The target is the bacterial secretion protein HlyD: MNYKTLTLTLLLGLATHTNLQAEEMMHHEGHDMSQTGEMSEQAAMVMTKGVITRLDEGSGKVGIKHEAIENLKMPAMTMVFRVADPALLQDLKVGDAVRFHAENPAGKLTVTAIQPQ

The starting nanobody, numbered sequentially along its chain, is: DVQLVESGGGLVQPGGSLRLSCAASGFTGGIPAMGWFRQAPGKEREFIGSIMWEGGNTFYAVSEKGRFTISRDNSKNTLYLQMNSLRPEDTAVYYCAAVAYDPDGDPTKYWGQGTLVTVSS

The two are predicted to dock like this:
């Protein structure tokens, strides 16, 4: 296989319009997550089931034994997450069954929504 | 300091098999999870599957139909992707990824540089 042809095709294809973002890819063409239309804020977010294993309000972290997290492509496991807002942890206790959404802002896995099941 | 280095890519004929490796180093707190992605020319990066390092739980993309198998060797901190029955559509750069805690205890995602797989006659 001759990569010269591939390189030429890539340049032409990437040069057609919108391709500047592709080069960053880092090159996220749009965001990694949903580009589909929204239904509602909660419906657009993937909620994952889990059980709280640790609460650390002082450092803004929560441990969760969770099912697979589809939007982060993670298997079922136990992990400690950052919390976007410490107020989200109010009224939660270790052992609570929860539904939560996590994102990866700035490369740090962060719980952005969490509520009792 | 932390590194993910993929290897094992190359040219293979349709119907062939290939095994990719990803060596991890510099992760002082261990690596809770690792996974494989790929990006074909002109397409978005596509998830293949991930694995919980300690327990071996896996999570494969819904579109994945069993031709690819993820495994790991804890003693070498190495992730593997076994690819069987390869087709031209599998031509892509294959990327290793890991989720690990940084020194501040924050769960952070890391990427390798990728290895090219070309399936062609």
């Amino acid at each position: 296989m001759n990569y010269k042809t591939l390189t030429l095709t890539l340049l032409l294809g990437l040069a057609t319009h919108t391709n500047l973002q592709a080069e960053e890819m880092m090159h996220h063409e749009g965001h990694d997550m949903s580009q589909t239309g929204e239904m509602s804020e909660q419906a657009a977010m993937v909620m994952t089931k889990g059980v709280i294993t640790r609460l650390d309000e002082g450092s803004g972290k929560v441990g969760i034994k969770h099912e697979a997290i589809e939007n982060l492509k993670m298997p079922a496991m136990t992990m400690v997450f950052r919390v976007a807002d410490p107020a989200l942890l109010q009224d939660l206790k270790v052992g609570d069954a929860v539904r939560f959404h996590a994102e990866n802002p700035a490369g740090k896995l962060t719980v952005t929504a969490i509520q009792p099941q | 300091d932390v590194q993910l280095v993929e290897s094992g890519g190359g040219l293979v004929q349709p119907g062939g098999s290939l095994r990719l490796s990803c060596a991890a180093s510099g992760f002082t707190g261990g690596i809770p999870a690792m996974g494989w992605f790929r990006q074909a020319p002109g397409k978005e990066r596509e998830f293949i599957g991930s694995i919980m390092w300690e327990g071996g739980n896996t999570f494969y993309a819904v579109s994945e139909k069993g031709r690819f198998t993820i495994s790991r060797d804890n003693s070498k901190n190495t992730l593997y992707l076994q690819m069987n029955s390869l087709r031209p559509e599998d031509t892509a750069v294959y990327y290793c990824a890991a989720v690990a805690y940084d020194p501040d205890g924050d769960p952070t995602k890391y990427w390798g540089q990728g290895t090219l797989v070309t399936v062609s006659s």

Every structure and every effect on binding described here is computed rather than measured.

## Aspartate at 59

Is mutating F to D at position 59 likely to make the binder stickier? No, it is likely far less sticky. F59, in the binder's CDR2, rests against target residues A68, E70, K73, M74 and P75. With D59, no reliable complex emerges, perhaps because a short, charged side chain suits this patch poorly. The starting design remains the current lead.

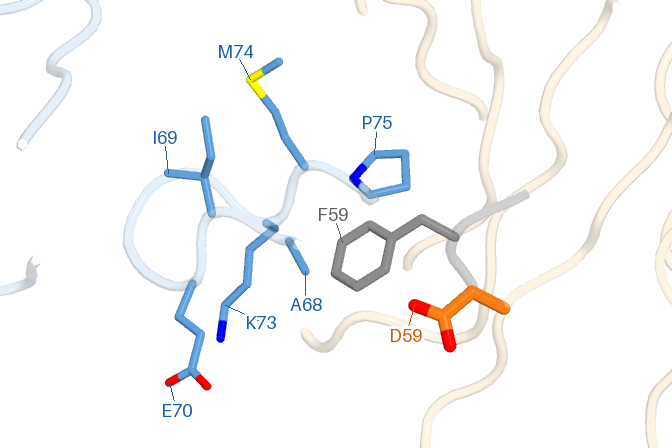
F to D at position 59, with the old side chain gray, the new one orange, and target residues including E70, K73 and P75 blue. Throughout, dashed lines are the polar contacts of just the one model drawn; the text goes by what most predictions agree on, which may be fewer bonds.

## Glutamate at 106

How would binding shift with D to E at position 106? It would likely weaken. D106, in CDR3, forms salt bridges with target K61 and K108. The longer glutamate pairs with K61 and R82 instead, the binder moves, and its G105 loses a backbone hydrogen bond to K61. Reach seems to matter even when charge is preserved, and D106 stays.

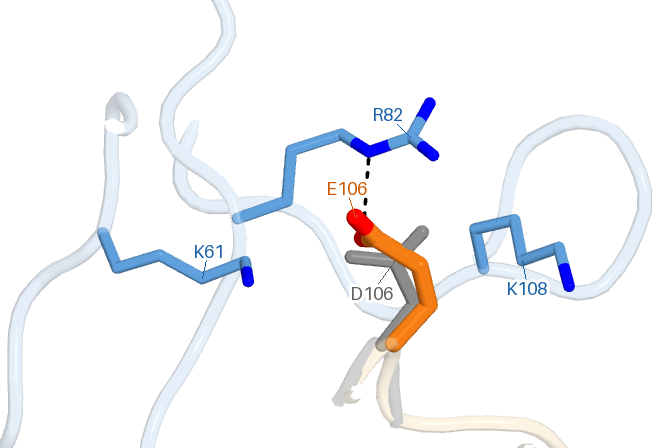
D to E at position 106, with target K61, R82 and K108.

## Alanine at 107

Does predicted binding rise after P to A at position 107? Yes, it rises, and this candidate becomes the current lead. Alanine keeps this CDR3 position's backbone hydrogen bond and packing with target L109 but gives up target F81, while binder F37 loses touch with target K73. Lost contacts do not explain a gain, though removing proline's rigid ring may let the loop settle more comfortably.

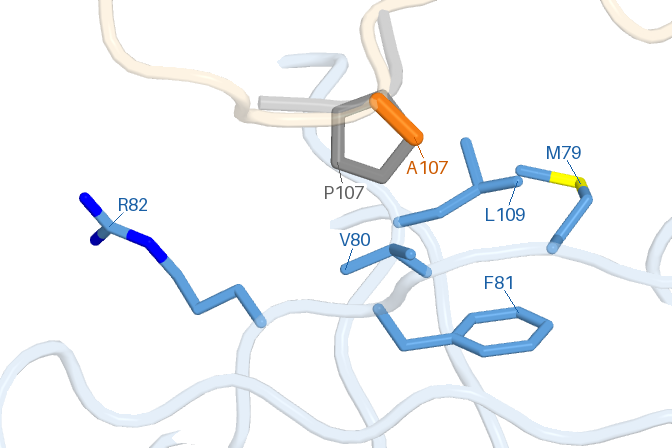
P to A at position 107, with target F81 and L109.

## Tyrosine at 105

Is G to Y at position 105 likely to make the binder stickier? No, it is likely much less sticky, so glycine stays. G105, in CDR3, only grazes target K61, and the tyrosine candidate cannot be placed with confidence. The contacts leave the cause unclear.

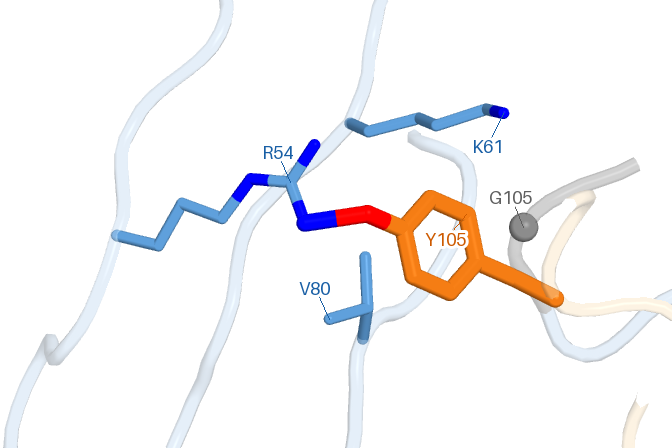
G to Y at position 105, with target R54, K61 and V80.

## Serine at 52

How would binding shift if the binder took on M to S at position 52? It would probably strengthen greatly, and S52 joins A107 in the current lead. Both the old and new CDR2 residues touch target M77. Nearby, binder P32 switches from target M79 to M77, and binder V99 also leaves M79. A smaller side chain plausibly lets the target loop around M77 fit more easily.

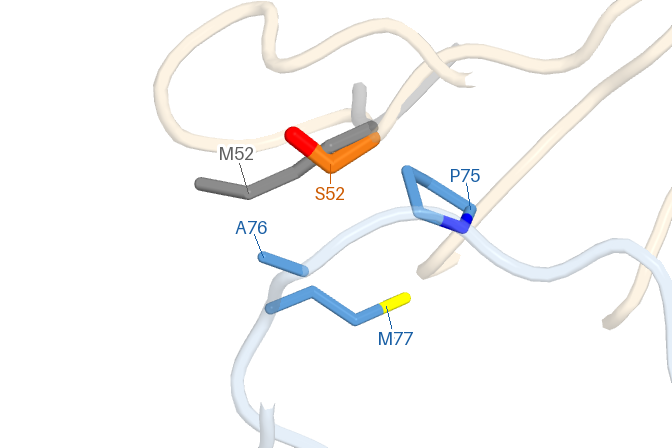
M to S at position 52, with target P75, A76 and M77.

## Tyrosine at 105, with S52

With S52 in place, does predicted binding rise after G to Y at position 105? No, it stays about flat, and the mutation is left out. Where glycine skims target K61, tyrosine lies against target V80, to no evident benefit. The same mutation was very costly alongside M52, so its effect depends on the rest of the binder.

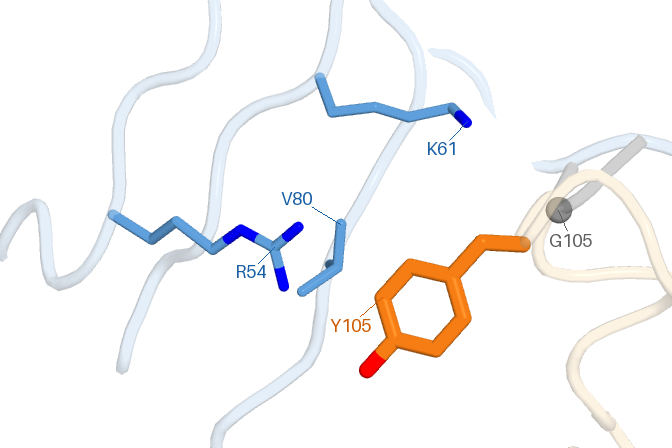
G to Y at position 105, beside target R54, K61 and V80.

## Arginine at 107

Is A to R at position 107 likely to tighten the binder's hold? No, the hold is likely far weaker. A107 hydrogen-bonds to target L109, backbone to backbone, whereas the arginine candidate finds no dependable binding arrangement. A long, charged side chain probably fits badly so close to the target's nonpolar residues. Alanine is retained.

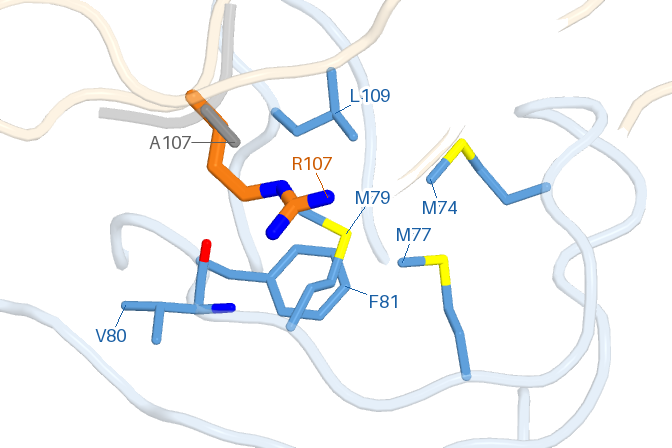
A to R at position 107, overlaid on the earlier design's pose, with target M79, F81 and L109.

## Tryptophan at 102

What would D to W at position 102 do to binding? It would likely weaken it sharply, so D102 stays. This CDR3 aspartate makes a salt bridge with target K108, and with tryptophan the predicted complex is too uncertain to read. Lost charge, added bulk or both could be responsible.

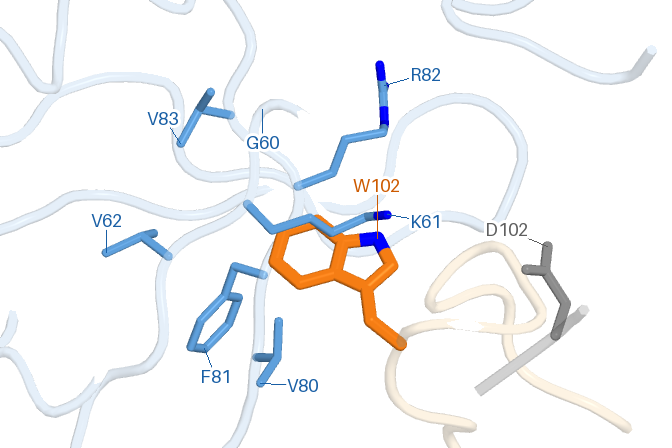
D to W at position 102, overlaid on the earlier design's pose, with target K61, V80 and R82.

## Isoleucine at 52

Does predicted binding rise after S to I at position 52? No, it falls steeply, and serine is kept. Isoleucine touches target P75 as well as M77, and binder P32, F37 and V99 return to their starting contacts. However, binder S50 loses its hydrogen bond to the backbone of target K73, and binder A33 parts from target M74. With both methionine and isoleucine trailing serine, this site appears to have little room for hydrophobic bulk.

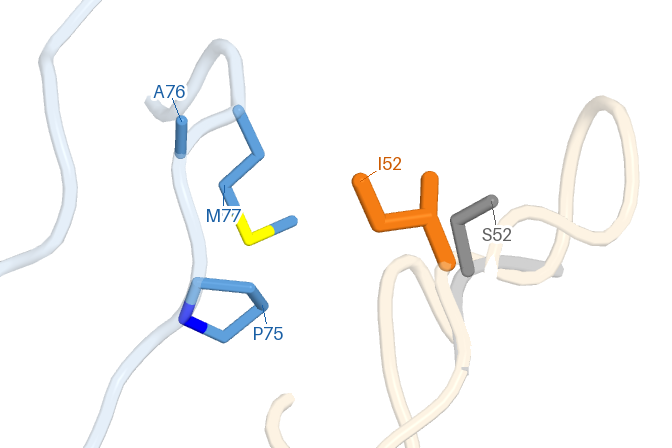
S to I at position 52, with the old binder overlaid on the new pose near target P75, A76 and M77.

## Methionine at 107

Is A to M at position 107 likely to make the binder stickier? No, it is likely far less sticky, and A107 remains. Methionine keeps the backbone bond to target L109 and presses against M79 and L109. But the binder moves: its A33, S50 and S52 meet target P75, A33 leaves target M74, and Y101 loses its hydrogen bond to the backbone of target V80. The extra bulk may lever the interface out of alignment.

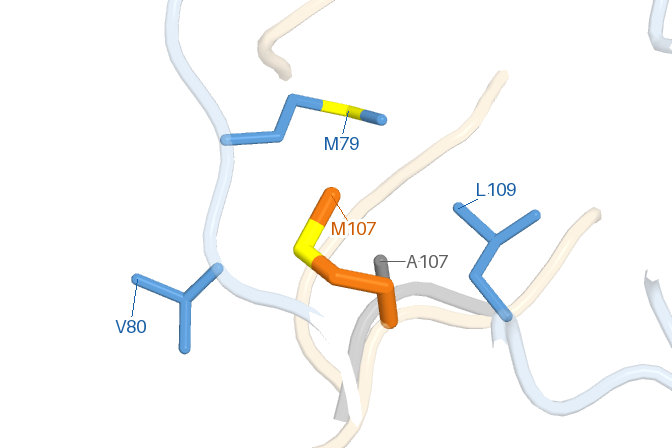
A to M at position 107, with the old binder overlaid on the new pose near target M79, V80 and L109.

## Valine at 59

How would binding shift with F to V at position 59? It would probably change little, and F59 is kept. The ring spans target A68, E70, K73, M74 and P75, while valine, in an adjusted pose, reaches only P75. Set beside the aspartate result, this suggests that nonpolar character matters more here than broad coverage.

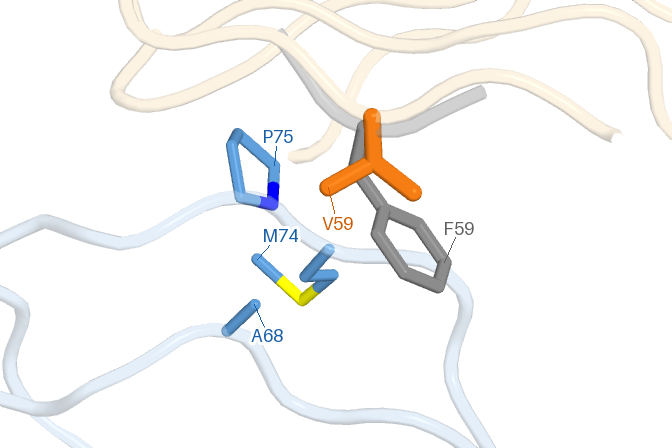
F to V at position 59, with the old binder overlaid on the new pose near target A68, M74 and P75.

## Tyrosine at 33

Does predicted binding rise after A to Y at position 33? No, it stays roughly level, so alanine remains. A33, in CDR1, touches target M74 and M77, and tyrosine adds P75 and a hydrogen bond to the backbone of K73. As the binder repositions, its T108 hydrogen-bonds to target K108 and its P32 and Y101 reach target M79, but P32 leaves target M77 and binder V99 leaves target M74. The gains and losses may simply cancel.

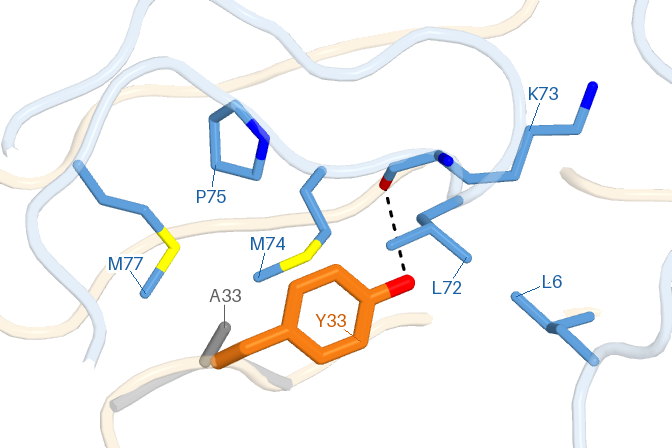
A to Y at position 33, with the old binder overlaid on the new pose near target K73, M74, P75 and M77.

## Leucine at 32

Is P to L at position 32 likely to make the binder stickier? Yes, it is likely stickier, and L32 joins S52 and A107 in the current lead. Proline at this CDR1 position touches target M77, while leucine spans both M77 and M79, a hydrophobic match that plausibly explains the gain. Binder A33 and S52 also reach target P75, and binder G105 regains its backbone bond to target K61, although A33 loses target M77 and binder F59 loses target M74.

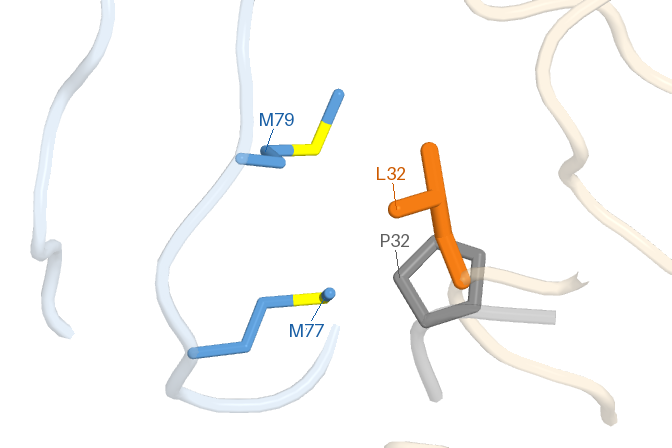
P to L at position 32, with target M77 and M79.

## Valine at 51

How would binding respond to I to V at position 51? It would probably not shift. Either CDR2 residue makes only glancing contact with target P75, so trimming a carbon presumably changes little at the interface. I51 stays.

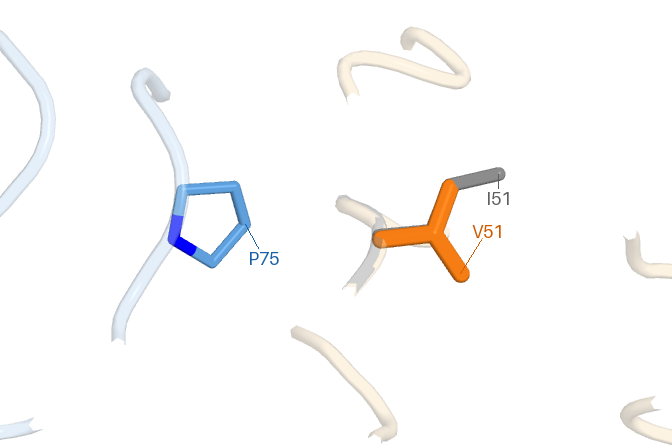
I to V at position 51, with target P75.

## Tyrosine at 105, with L32

Now that L32 is present, does predicted binding rise after G to Y at position 105? No, it stays about flat, and glycine is kept. Tyrosine preserves the backbone hydrogen bond to target K61 and again leans on target V80, a contact that seems to add little.

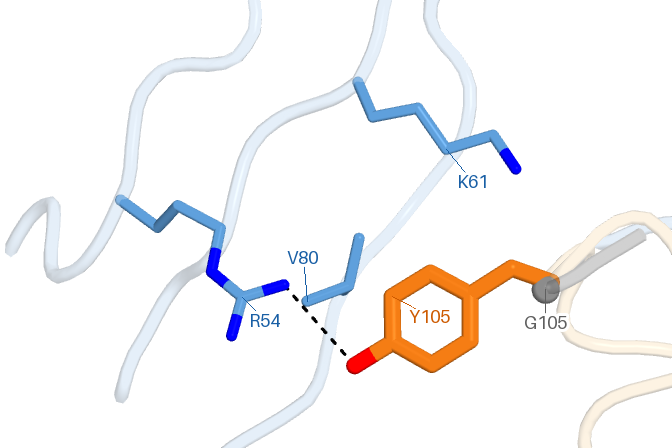
G to Y at position 105, with the old binder overlaid on the new pose near target R54, K61 and V80.

## Threonine at 106

Is D to T at position 106 likely to make the binder stickier? No, it is likely far less sticky, so aspartate stays. In the current lead, D106 forms salt bridges with target K61, R82 and K108. Neutral threonine merely rests against K61, F81 and R82. Binder A107 gains a backbone bond to target V80 and packing with L109, but binder S52 loses target M77 and binder G105 its bond to K61. The missing negative charge is the likeliest cause.

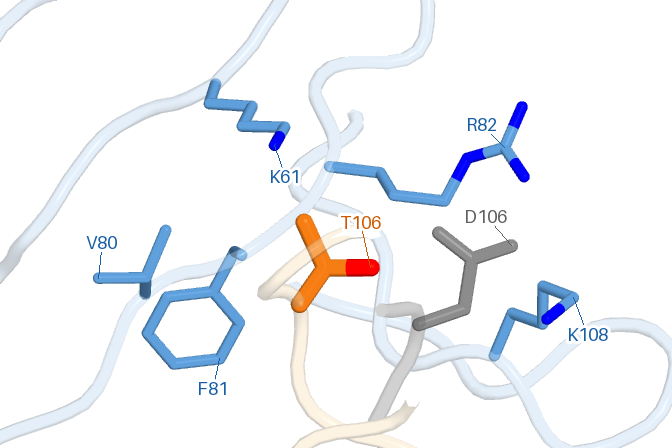
D to T at position 106, with target K61, F81, R82 and K108.

## Aspartate at 105

How would binding shift with G to D at position 105? It would probably hold steady, leaving the current lead unchanged. Aspartate makes the same hydrogen bond to target K61 as glycine and adds no salt bridge. That bond uses the binder's backbone, which may be why the new charge makes little difference.

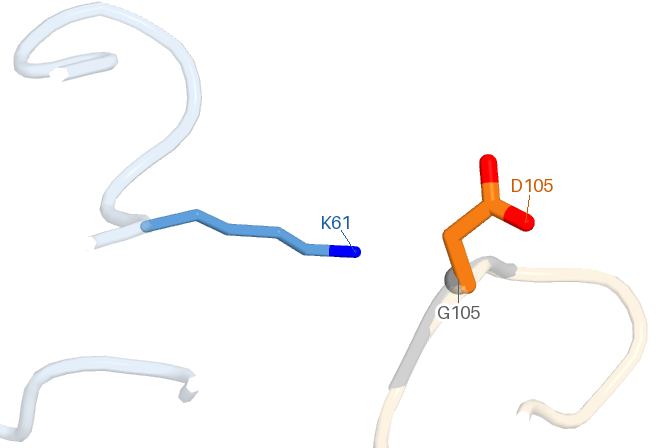
G to D at position 105, with target K61.

## Serine at 107

Does predicted binding rise after A to S at position 107? No, it falls, and alanine is kept. Both residues make the backbone bond to target L109, so the contacts do not explain the drop. One possibility is that serine's hydroxyl is costly to bury among nonpolar neighbours.

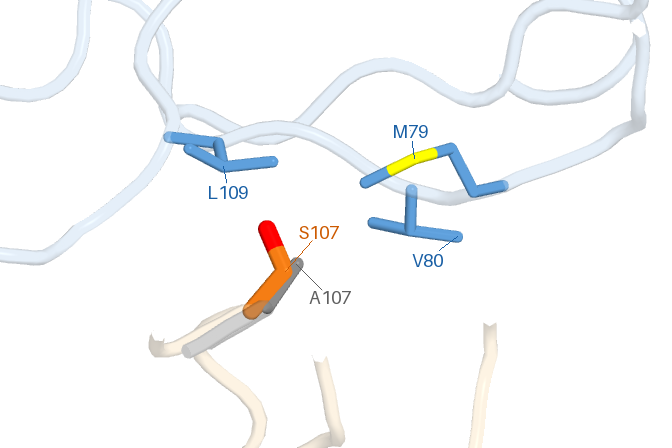
A to S at position 107, with target M79, V80 and L109.

## What the predictions favor

The best candidate combines P to L at position 32, M to S at position 52 and P to A at position 107, and is predicted to bind far better than the starting design, with a confidently modelled interface.

Its sequence is: DVQLVESGGGLVQPGGSLRLSCAASGFTGGILAMGWFRQAPGKEREFIGSISWEGGNTFYAVSEKGRFTISRDNSKNTLYLQMNSLRPEDTAVYYCAAVAYDPDGDATKYWGQGTLVTVSS

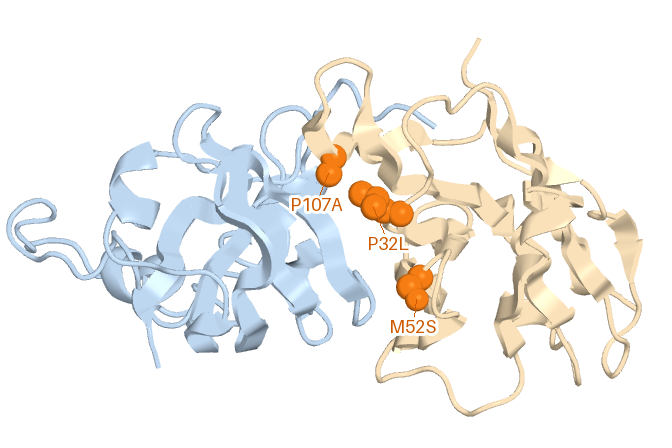
The whole final complex, with the target pale blue, the binder pale orange and side chains that differ from the start as orange spheres.

Along the target's methionine-rich stretch from M74 to M79, the predictions favor a binder with leucine at 32 to span M77 and M79, a small serine at 52, and a nonpolar residue such as phenylalanine or valine at 59. Against the target's basic K61, R82 and K108, they favor aspartate at binder positions 102 and 106. At 107 they favor small, nonpolar alanine, its backbone paired with target L109. Binder S50, N57, Y101 and K109 also hydrogen-bond to the target's backbone, though no candidate tests them.

The predictions argue against bulk at 52 or 107, a polar side chain or proline at 107, aspartate at 59, and removing the charge at 102 or 106. Even glutamate is a poorer match at 106. Extra contacts from tyrosine at 33 or 105 bring no expected gain, so this target appears to reward side chains of fitting size and charge more than added contact.